# Reading the YbaB/EbfC surface: a two-helix binder, change by change

The residue I'd look at first on this target is a phenylalanine almost at the very start of its chain. It sits in a loop, exposed enough for a binder to close around it. The target is a YbaB/EbfC family nucleoid-associated protein from Lutibacter, and the binder is an 82-residue minibinder. Every structure and every outcome below was computed, with binding judged from modelled complexes and not measured at a bench.

Target sequence: MFGDLSNMMDKLKEAQQNIEATKQRLHTIIIDEQTNNGAVKVSVTANNEIKSITISEELTDKEEIEDYLVIALNKALSKANEIKETELSAAAKNGMPNIPGMNDFI

Starting binder, the first parent sequence: SKAAELRARKAQARKDLAMYQRMRAKQSEQHKKNLALLDENADKYSEEEVKDIRDLINDFDALFGKIVQPLMNYSEQIIASN

Structure prediction before any mutation:
């Protein structure tokens, strides 16, 4: 009557572990973006941490630097969010197939 | 475009949220069903066995919620973003 629930509990714990491992891995996924033909470069993680900003010595106009930084950072962070959602969704779907309440919709 | 990309992200987040909500609702339904089945058949088990089975039924539902709730919260944050 309830024999399968223990096996399903083990699978659910595995799903929890996989999702947590994915969260930790997001810190290591790097997104590099650039604007102005490489004069403004940024790197962020898939966990939305800004790792670096590099500005060419030839680019000296303050407003131009600020404008390109906003563009480059928003582009990088948008891609980071896309990757984060893809990774977390995949981890949830892979770890929870055939768990009671899931199989009707996966 | 940036606006089209945001709309696509939100559309995917809405689909994910709906999936997580259906998963949680289905598990909640099964949780109640399992408790009812245990109550109906409790005389077939020792008191210790009933306690262990009830704990397993409740622990499964609690862990399921602990996994799914943050995923729903993340999807909601994307939907609400600008």

That phenylalanine is Phe2. In the starting model, the binder's Asn34, Leu37 and Leu38 on helix 1 met it, as did Ile53 and Ile57 on helix 2. Further along helix 2, Phe60, Leu63, Phe64 and Ile67 covered a greasy strip that included the target's Met9, Leu12 and Met96. Beyond that lay a charged patch with Glu82, Glu85 and Lys93.

## The greasy middle

Round one combined Arg22Leu on helix 1 with Val68Phe on helix 2. Adding the pair to the binder was predicted to make binding no different, so the parent sequence stayed. Arg22 had no steady partner, while Leu22 met the target's Phe105. Val68 had only grazed Met96, and Phe68 touched it more fully. Perhaps these contacts were too peripheral to matter.

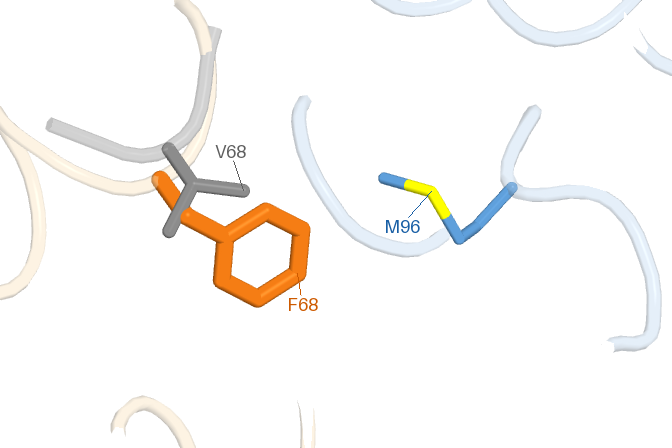
Close-up of Val68Phe near the target's Met96, with the old side chain in gray, the new one in orange and the target in blue. Dashes in these pictures mark polar contacts in a single prediction; the text counts only contacts that most of the models share.

Round two paired Asp16Glu on helix 1 with Ile57Leu on helix 2. Put simply, the two changes left the binder sticking to the target just as before, by prediction, and the parent sequence was kept. Leu57 held the same neighbours as Ile57, Phe2 and Leu5. Residue 16 traded a glancing touch on Ser89 for one on Lys93. Both swaps kept the character of the side chain, which probably explains the flat result.

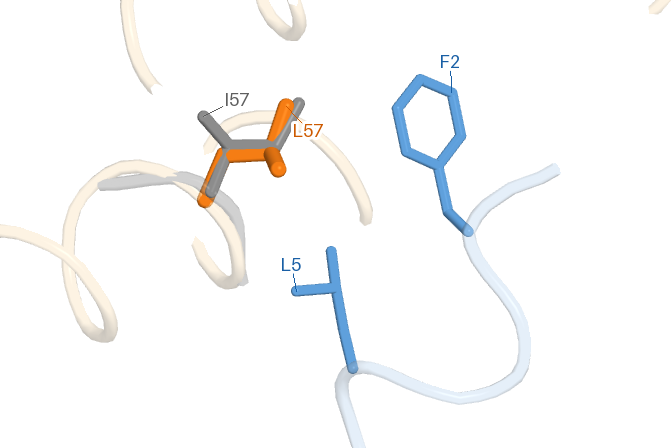
Close-up of Ile57Leu with the target's Phe2 and Leu5, the old binder laid onto the new pose.

Round three brought Asp59Met and Phe60Trp, neighbours on helix 2. There was reason to expect much weaker binding from this pair, and the parent sequence didn't change. Phe60 had been nestled among Leu5, Met8, Met9, Leu12 and Pro100, while Asp59 only brushed Met9. With both changes in, the model never settled on a placement worth trusting, so new contacts can't be read. The bulkier tryptophan may not have fitted, but Asp59Met came with it and could share the blame.

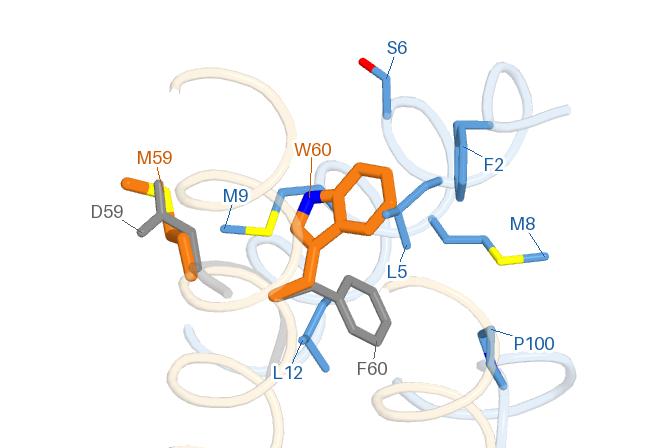
Close-up of Phe60Trp and Asp59Met around the target's Phe2, Leu5, Ser6, Met8, Met9, Leu12 and Pro100, the variant laid onto the earlier pose.

## Toward the charged patch

Let's talk about Leu63Thr, Leu71Ala and Tyr74Trp, all on helix 2. Together they weren't predicted to change binding, so the parent sequence stood. Leu63 had touched Met9, Leu12 and Lys13; Thr63 met Ile19 instead. Ala71 lightly touched Glu85 and Ser89 where Leu71 had brushed Ile19 and Ala92. Tyr74 had rested on Lys84, Glu85 and Leu88, but Trp74 made only slight contact with Glu82 and Glu85. The binder had shifted in the model, so these contacts can't be compared one for one.

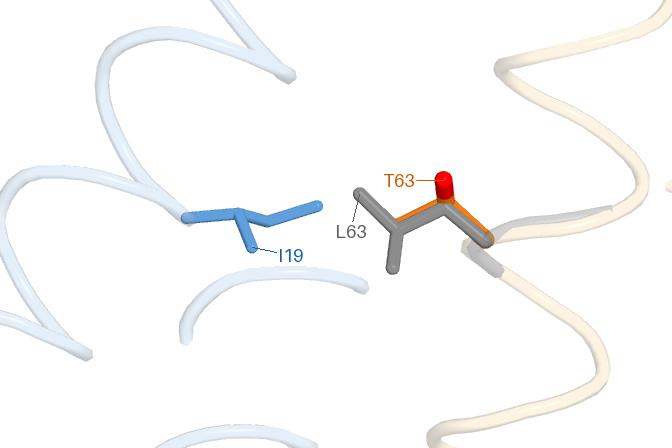
Close-up of Leu63Thr near the target's Ile19, the old binder laid onto the new pose.

The next round put Gln12Met and Met19Leu on helix 1. Adding them should have made binding no different, according to the prediction, and the parent sequence carried on. Residue 12 had no steady partner either way. Met19 had touched Lys93, while Leu19 turned up against Phe105, joined there by the binder's Lys26. Met23 let go of Met96, so the gains and losses may have cancelled out.

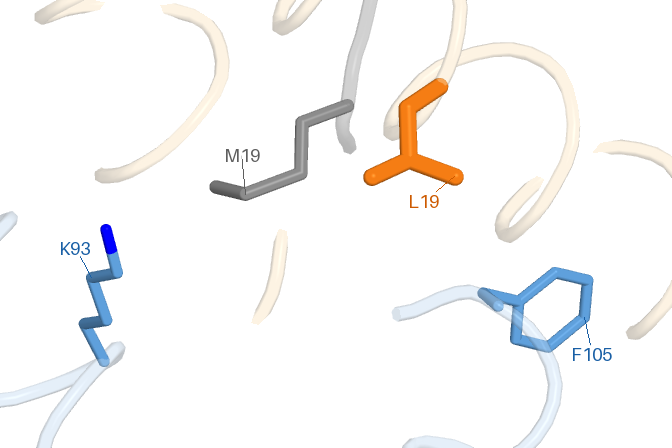
Close-up of Met19Leu with the target's Lys93 and Phe105.

Then came Tyr74Asn and Gln77Arg, near the end of helix 2. Put simply, this pair made the binder stick to the target more tightly in the predictions, and both changes went into the parent sequence. Asn74 kept Glu85, gave up Lys84 and Leu88, and gained Ser89. Gln77 had touched nothing steadily; Arg77 lay along Glu82 and Glu85, formed a salt bridge with Glu85 and hydrogen-bonded to Thr86. A positive charge plausibly suits this acidic stretch, though the pair was never split.

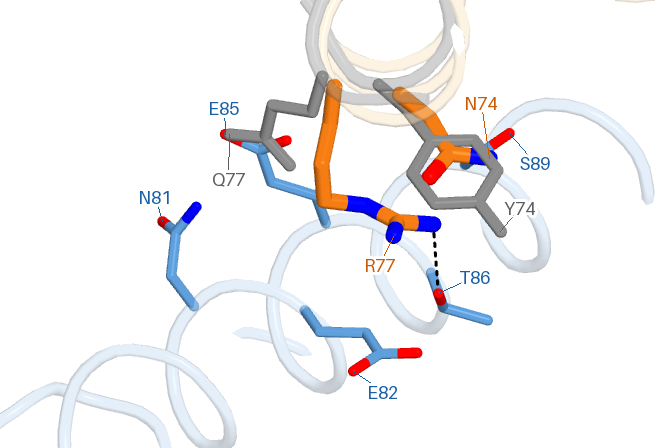
Close-up of Tyr74Asn and Gln77Arg with the target's Asn81, Glu82, Glu85, Thr86 and Ser89, the old binder laid onto the new pose.

The following round tried Gln30Leu on helix 1 and Arg77Ser on helix 2. There was reason to expect weaker binding, so the parent sequence kept Gln30 and Arg77. Ser77 had no steady contact, and the salt bridge and hydrogen bond were gone. Leu30 only grazed Ile99, and Phe64 picked up Met96. Losing the charge at 77 is the likeliest reason, though Gln30Leu can't be ruled out.

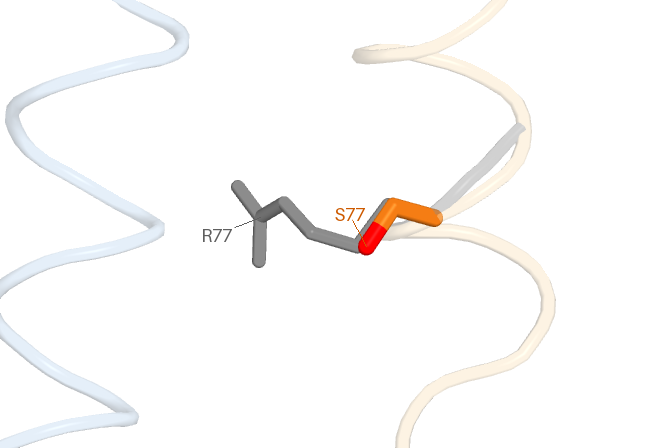
Close-up of Arg77Ser, the old binder laid onto the new pose, with no target residue close enough to be drawn.

## Lys93 and its surroundings

Let's talk about Tyr20Ile on helix 1 and Leu71Ile on helix 2. The pair was predicted to help binding, and both joined the parent sequence. Tyr20 had only skimmed Lys93, and Ile20 had no steady contact. Ile71 kept Ala92 and Lys93 and swapped Ser89 for Met96. Nearby, the binder's Asp16 now formed a salt bridge with Lys93. That opposite-charge pairing may have helped, but neither change was tested alone.

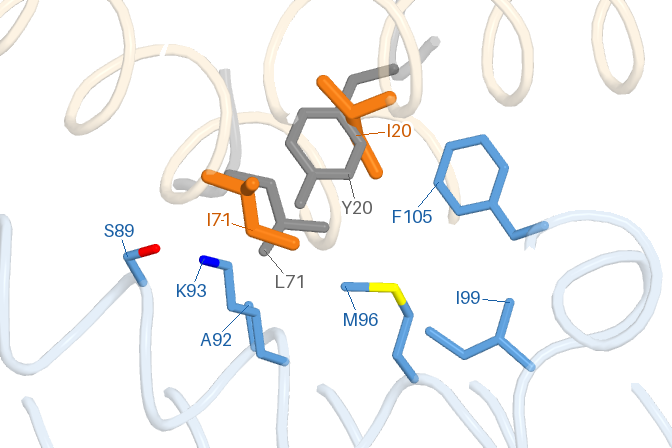
Close-up of Leu71Ile and Tyr20Ile with the target's Ser89, Ala92, Lys93, Met96, Ile99 and Phe105.

Next up were Asn34Thr on helix 1, with Phe64Met and Arg77Ile on helix 2. Adding all three should have made binding far weaker, by prediction, and the parent sequence was untouched. Asn34 had lightly met Phe2 and Leu5, Phe64 had sat on Leu12 and Ile99, and Arg77 had paired with Glu82 and Glu85. The variant gave no trustworthy placement, so its contacts are unknown. Removing the charge at 77 probably hurt, but the other two changes can't be separated from it.

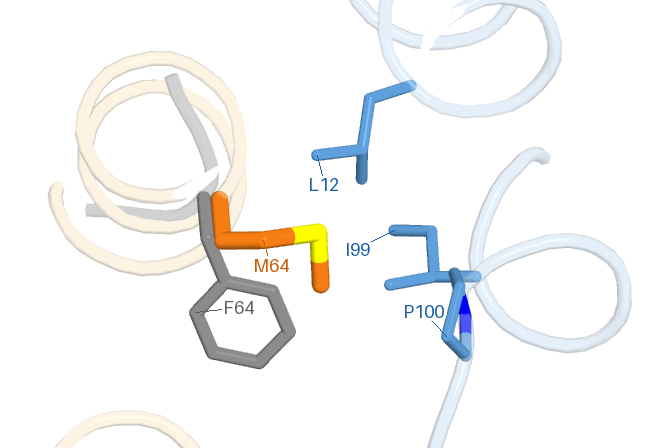
Close-up of Phe64Met with the target's Leu12, Ile99 and Pro100, the variant laid onto the earlier pose.

Another three-way round had Asn34Asp, Leu63Ile and Asn74His. Put simply, they made the binder stick less tightly in the predictions, and the parent sequence stayed put. Asp34 kept the same light touches, and Ile63 kept all of Leu63's neighbours: Met9, Leu12, Lys13 and Gln16. His74 held Glu85 and Ser89 and added a hydrogen bond to Thr86, while Arg77 lost its own bond there but touched Asn81 and Glu85. Nothing in these contacts clearly accounts for the drop.

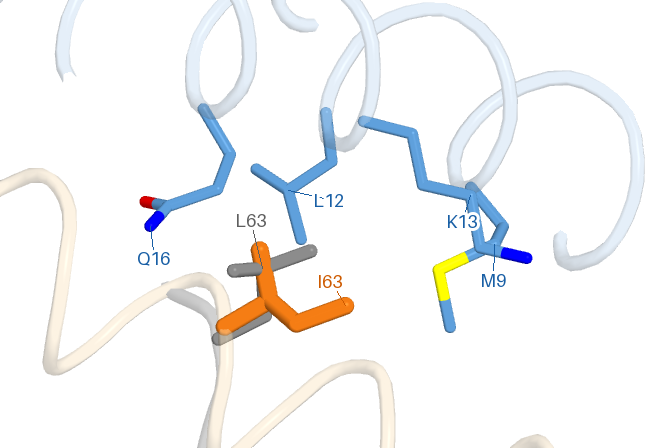
Close-up of Leu63Ile with the target's Met9, Leu12, Lys13 and Gln16.

Asn74Thr and Arg77Asn followed, both on helix 2. There was reason to expect far weaker binding, so neither was kept. The side chain of Thr74 hydrogen-bonded to the backbone of Glu85 and still touched Ser89. Asn77 managed a hydrogen bond to Glu85, but the salt bridges to Glu82 and Glu85 were lost, as was the bond to Thr86. Asparagine carries no charge, which likely explains part of the fall.

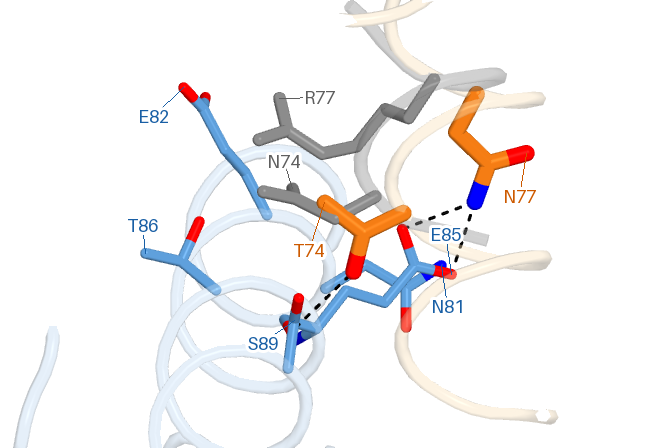
Close-up of Asn74Thr and Arg77Asn with the target's Asn81, Glu82, Glu85, Thr86 and Ser89.

## The loop side and the core of helix 2

Let's talk about Met23Ala and Leu37Met on helix 1, plus Asn73Lys on helix 2. The set wasn't predicted to change binding, and the parent sequence held. Ala23 kept Phe105 but lost Met96 and Met102, as a smaller side chain might. Met37 still met Met1 and Phe2. Lys73 gained a salt bridge with Glu85, which may have offset the loss at 23.

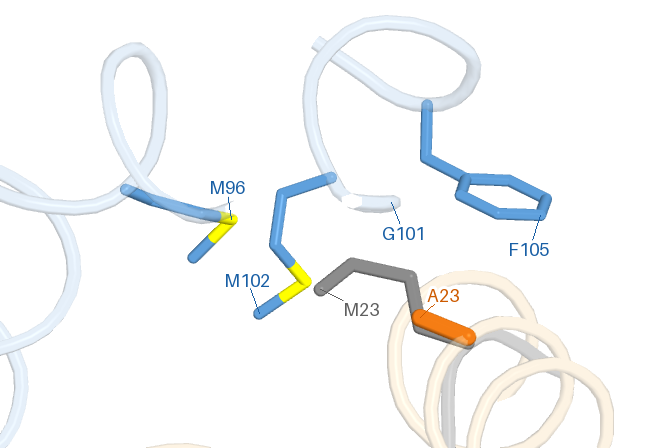
Close-up of Met23Ala with the target's Met96, Gly101, Met102 and Phe105.

Lys26Asn on helix 1 and Phe64Leu on helix 2 came next. Adding them should have made binding far weaker, in the model's view, so the parent sequence remained. Lys26 had no steady partner, while Asn26 met Phe105. Phe64 had touched Leu12 and Ile99; Leu64 met Ala92 and Met96 in a shifted pose. The contacts alone don't explain so large a drop.

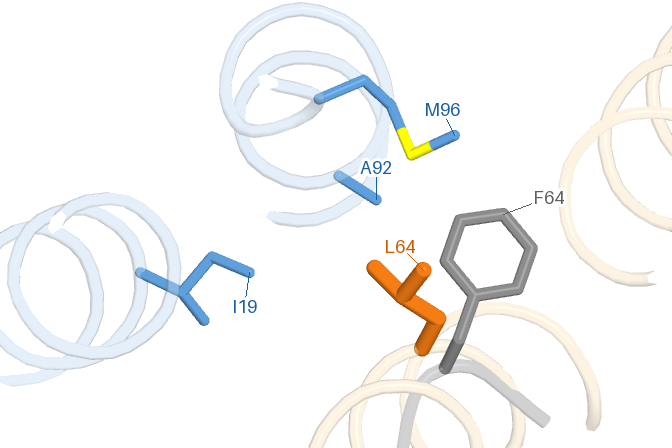
Close-up of Phe64Leu with the target's Ile19, Ala92 and Met96, the old binder laid onto the new pose.

Then Leu38Asn on helix 1 met Ile71Val on helix 2. Put simply, the binder was predicted to stick just as before, and the parent sequence didn't move. Asn38 still touched Phe2, and Asn34 now met it more firmly. Val71 held Lys93 and Met96 but lost Ala92. Most neighbours were kept, which fits the flat result.

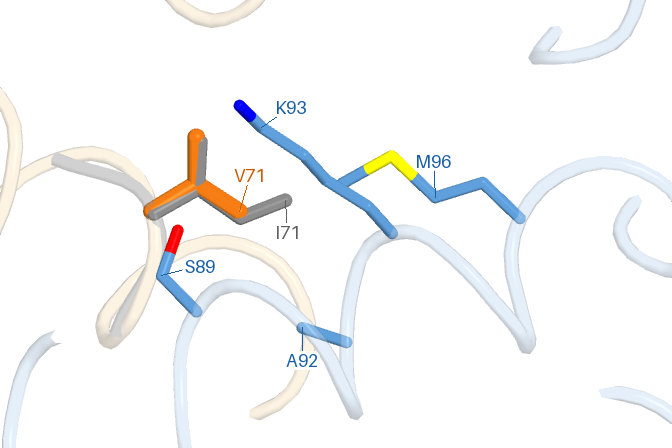
Close-up of Ile71Val with the target's Ser89, Ala92, Lys93 and Met96.

The next combination was Lys26Ala and Asn34Asp on helix 1, with Ile67Phe on helix 2. There was reason to expect stronger binding, and all three entered the parent sequence. Ile67 had touched Leu12, Ala15, Gln16 and Ile19. Phe67 gave up Gln16 but reached Ala92, Met96, Pro97 and Met102. Asp34 met Phe2 more firmly, Ala26 touched nothing steadily, and the binder's Lys66 gained a salt bridge with Glu20. The larger aromatic ring probably helped, though it can't claim sole credit.

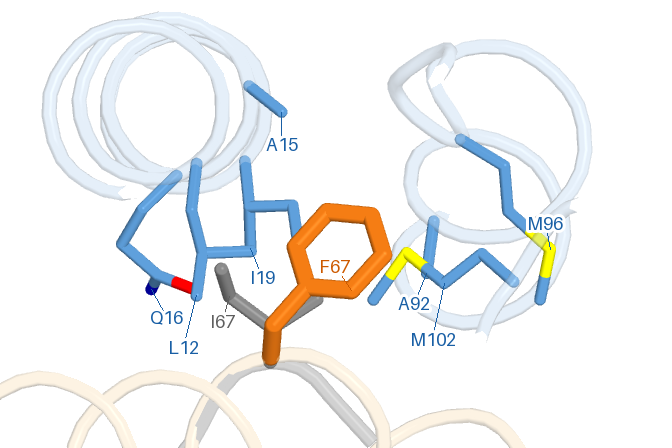
Close-up of Ile67Phe with the target's Leu12, Ala15, Gln16, Ile19, Ala92, Met96 and Met102.

Let's talk about Phe60Gln and Phe67Ile, both on helix 2. Together they were predicted to hurt binding, and the parent sequence kept both phenylalanines. Gln60 held only Met8 and Met9, losing Leu5, Leu12 and Ile99. Ile67 let go of Leu12, Ala92, Pro97 and Met102, though it regained Gln16. A polar side chain and a smaller one likely covered this greasy surface less well.

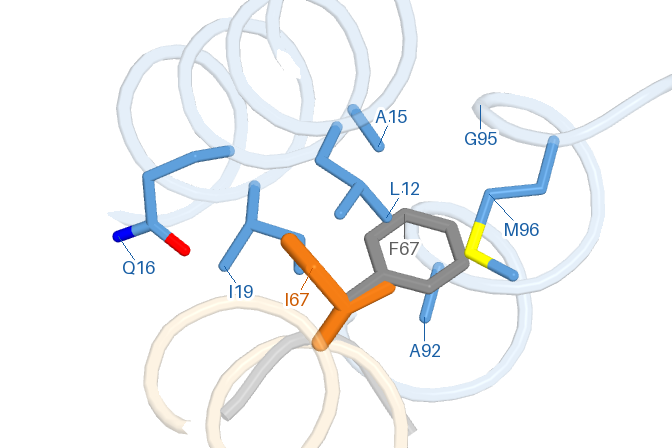
Close-up of Phe67Ile with the target's Leu12, Ala15, Gln16, Ile19, Ala92, Gly95 and Met96.

That left the parent sequence from the Ile67Phe round as the best overall, predicted to bind far more tightly than the start. It carries Tyr20Ile, Lys26Ala, Asn34Asp, Ile67Phe, Leu71Ile, Tyr74Asn and Gln77Arg.

Best binder sequence: SKAAELRARKAQARKDLAMIQRMRAAQSEQHKKDLALLDENADKYSEEEVKDIRDLINDFDALFGKFVQPIMNNSERIIASN

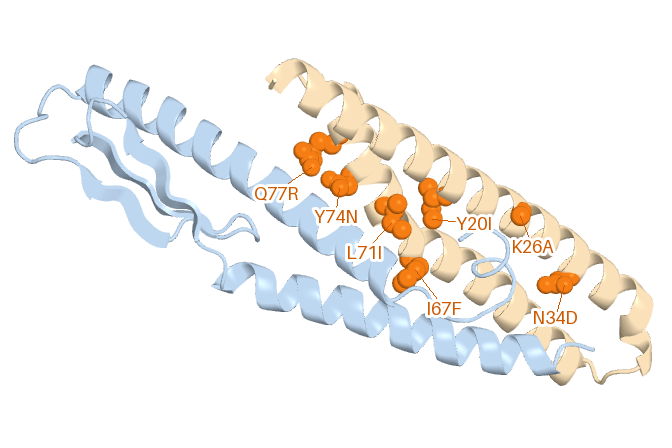
The whole final complex, target in pale blue and binder in pale orange, with the side chains that differ from the start shown as orange spheres.

## What this target wants from a binder

The predictions favor a greasy helix 2 face, with phenylalanine at 60 and 67 over the strip from Leu5 to Ile19 and on toward Met96. Phenylalanine at 64 looks worth keeping too, since both replacements came with large predicted losses, though always alongside other changes.

At 77 they favor arginine facing Glu82 and Glu85. Serine, isoleucine and asparagine all appeared in weaker variants, never alone. Asparagine at 74 is the best partner seen so far. An acidic residue at 16 can pair with Lys93, and a lysine at 66 with Glu20.

Around Phe2, the binder's 37, 38 and 57 tolerated modest swaps. Asp34 appeared in both a weaker and a stronger combination, so its value remains open. What to avoid, on these predictions, is stripping the charge from 77 or putting a polar side chain at 60.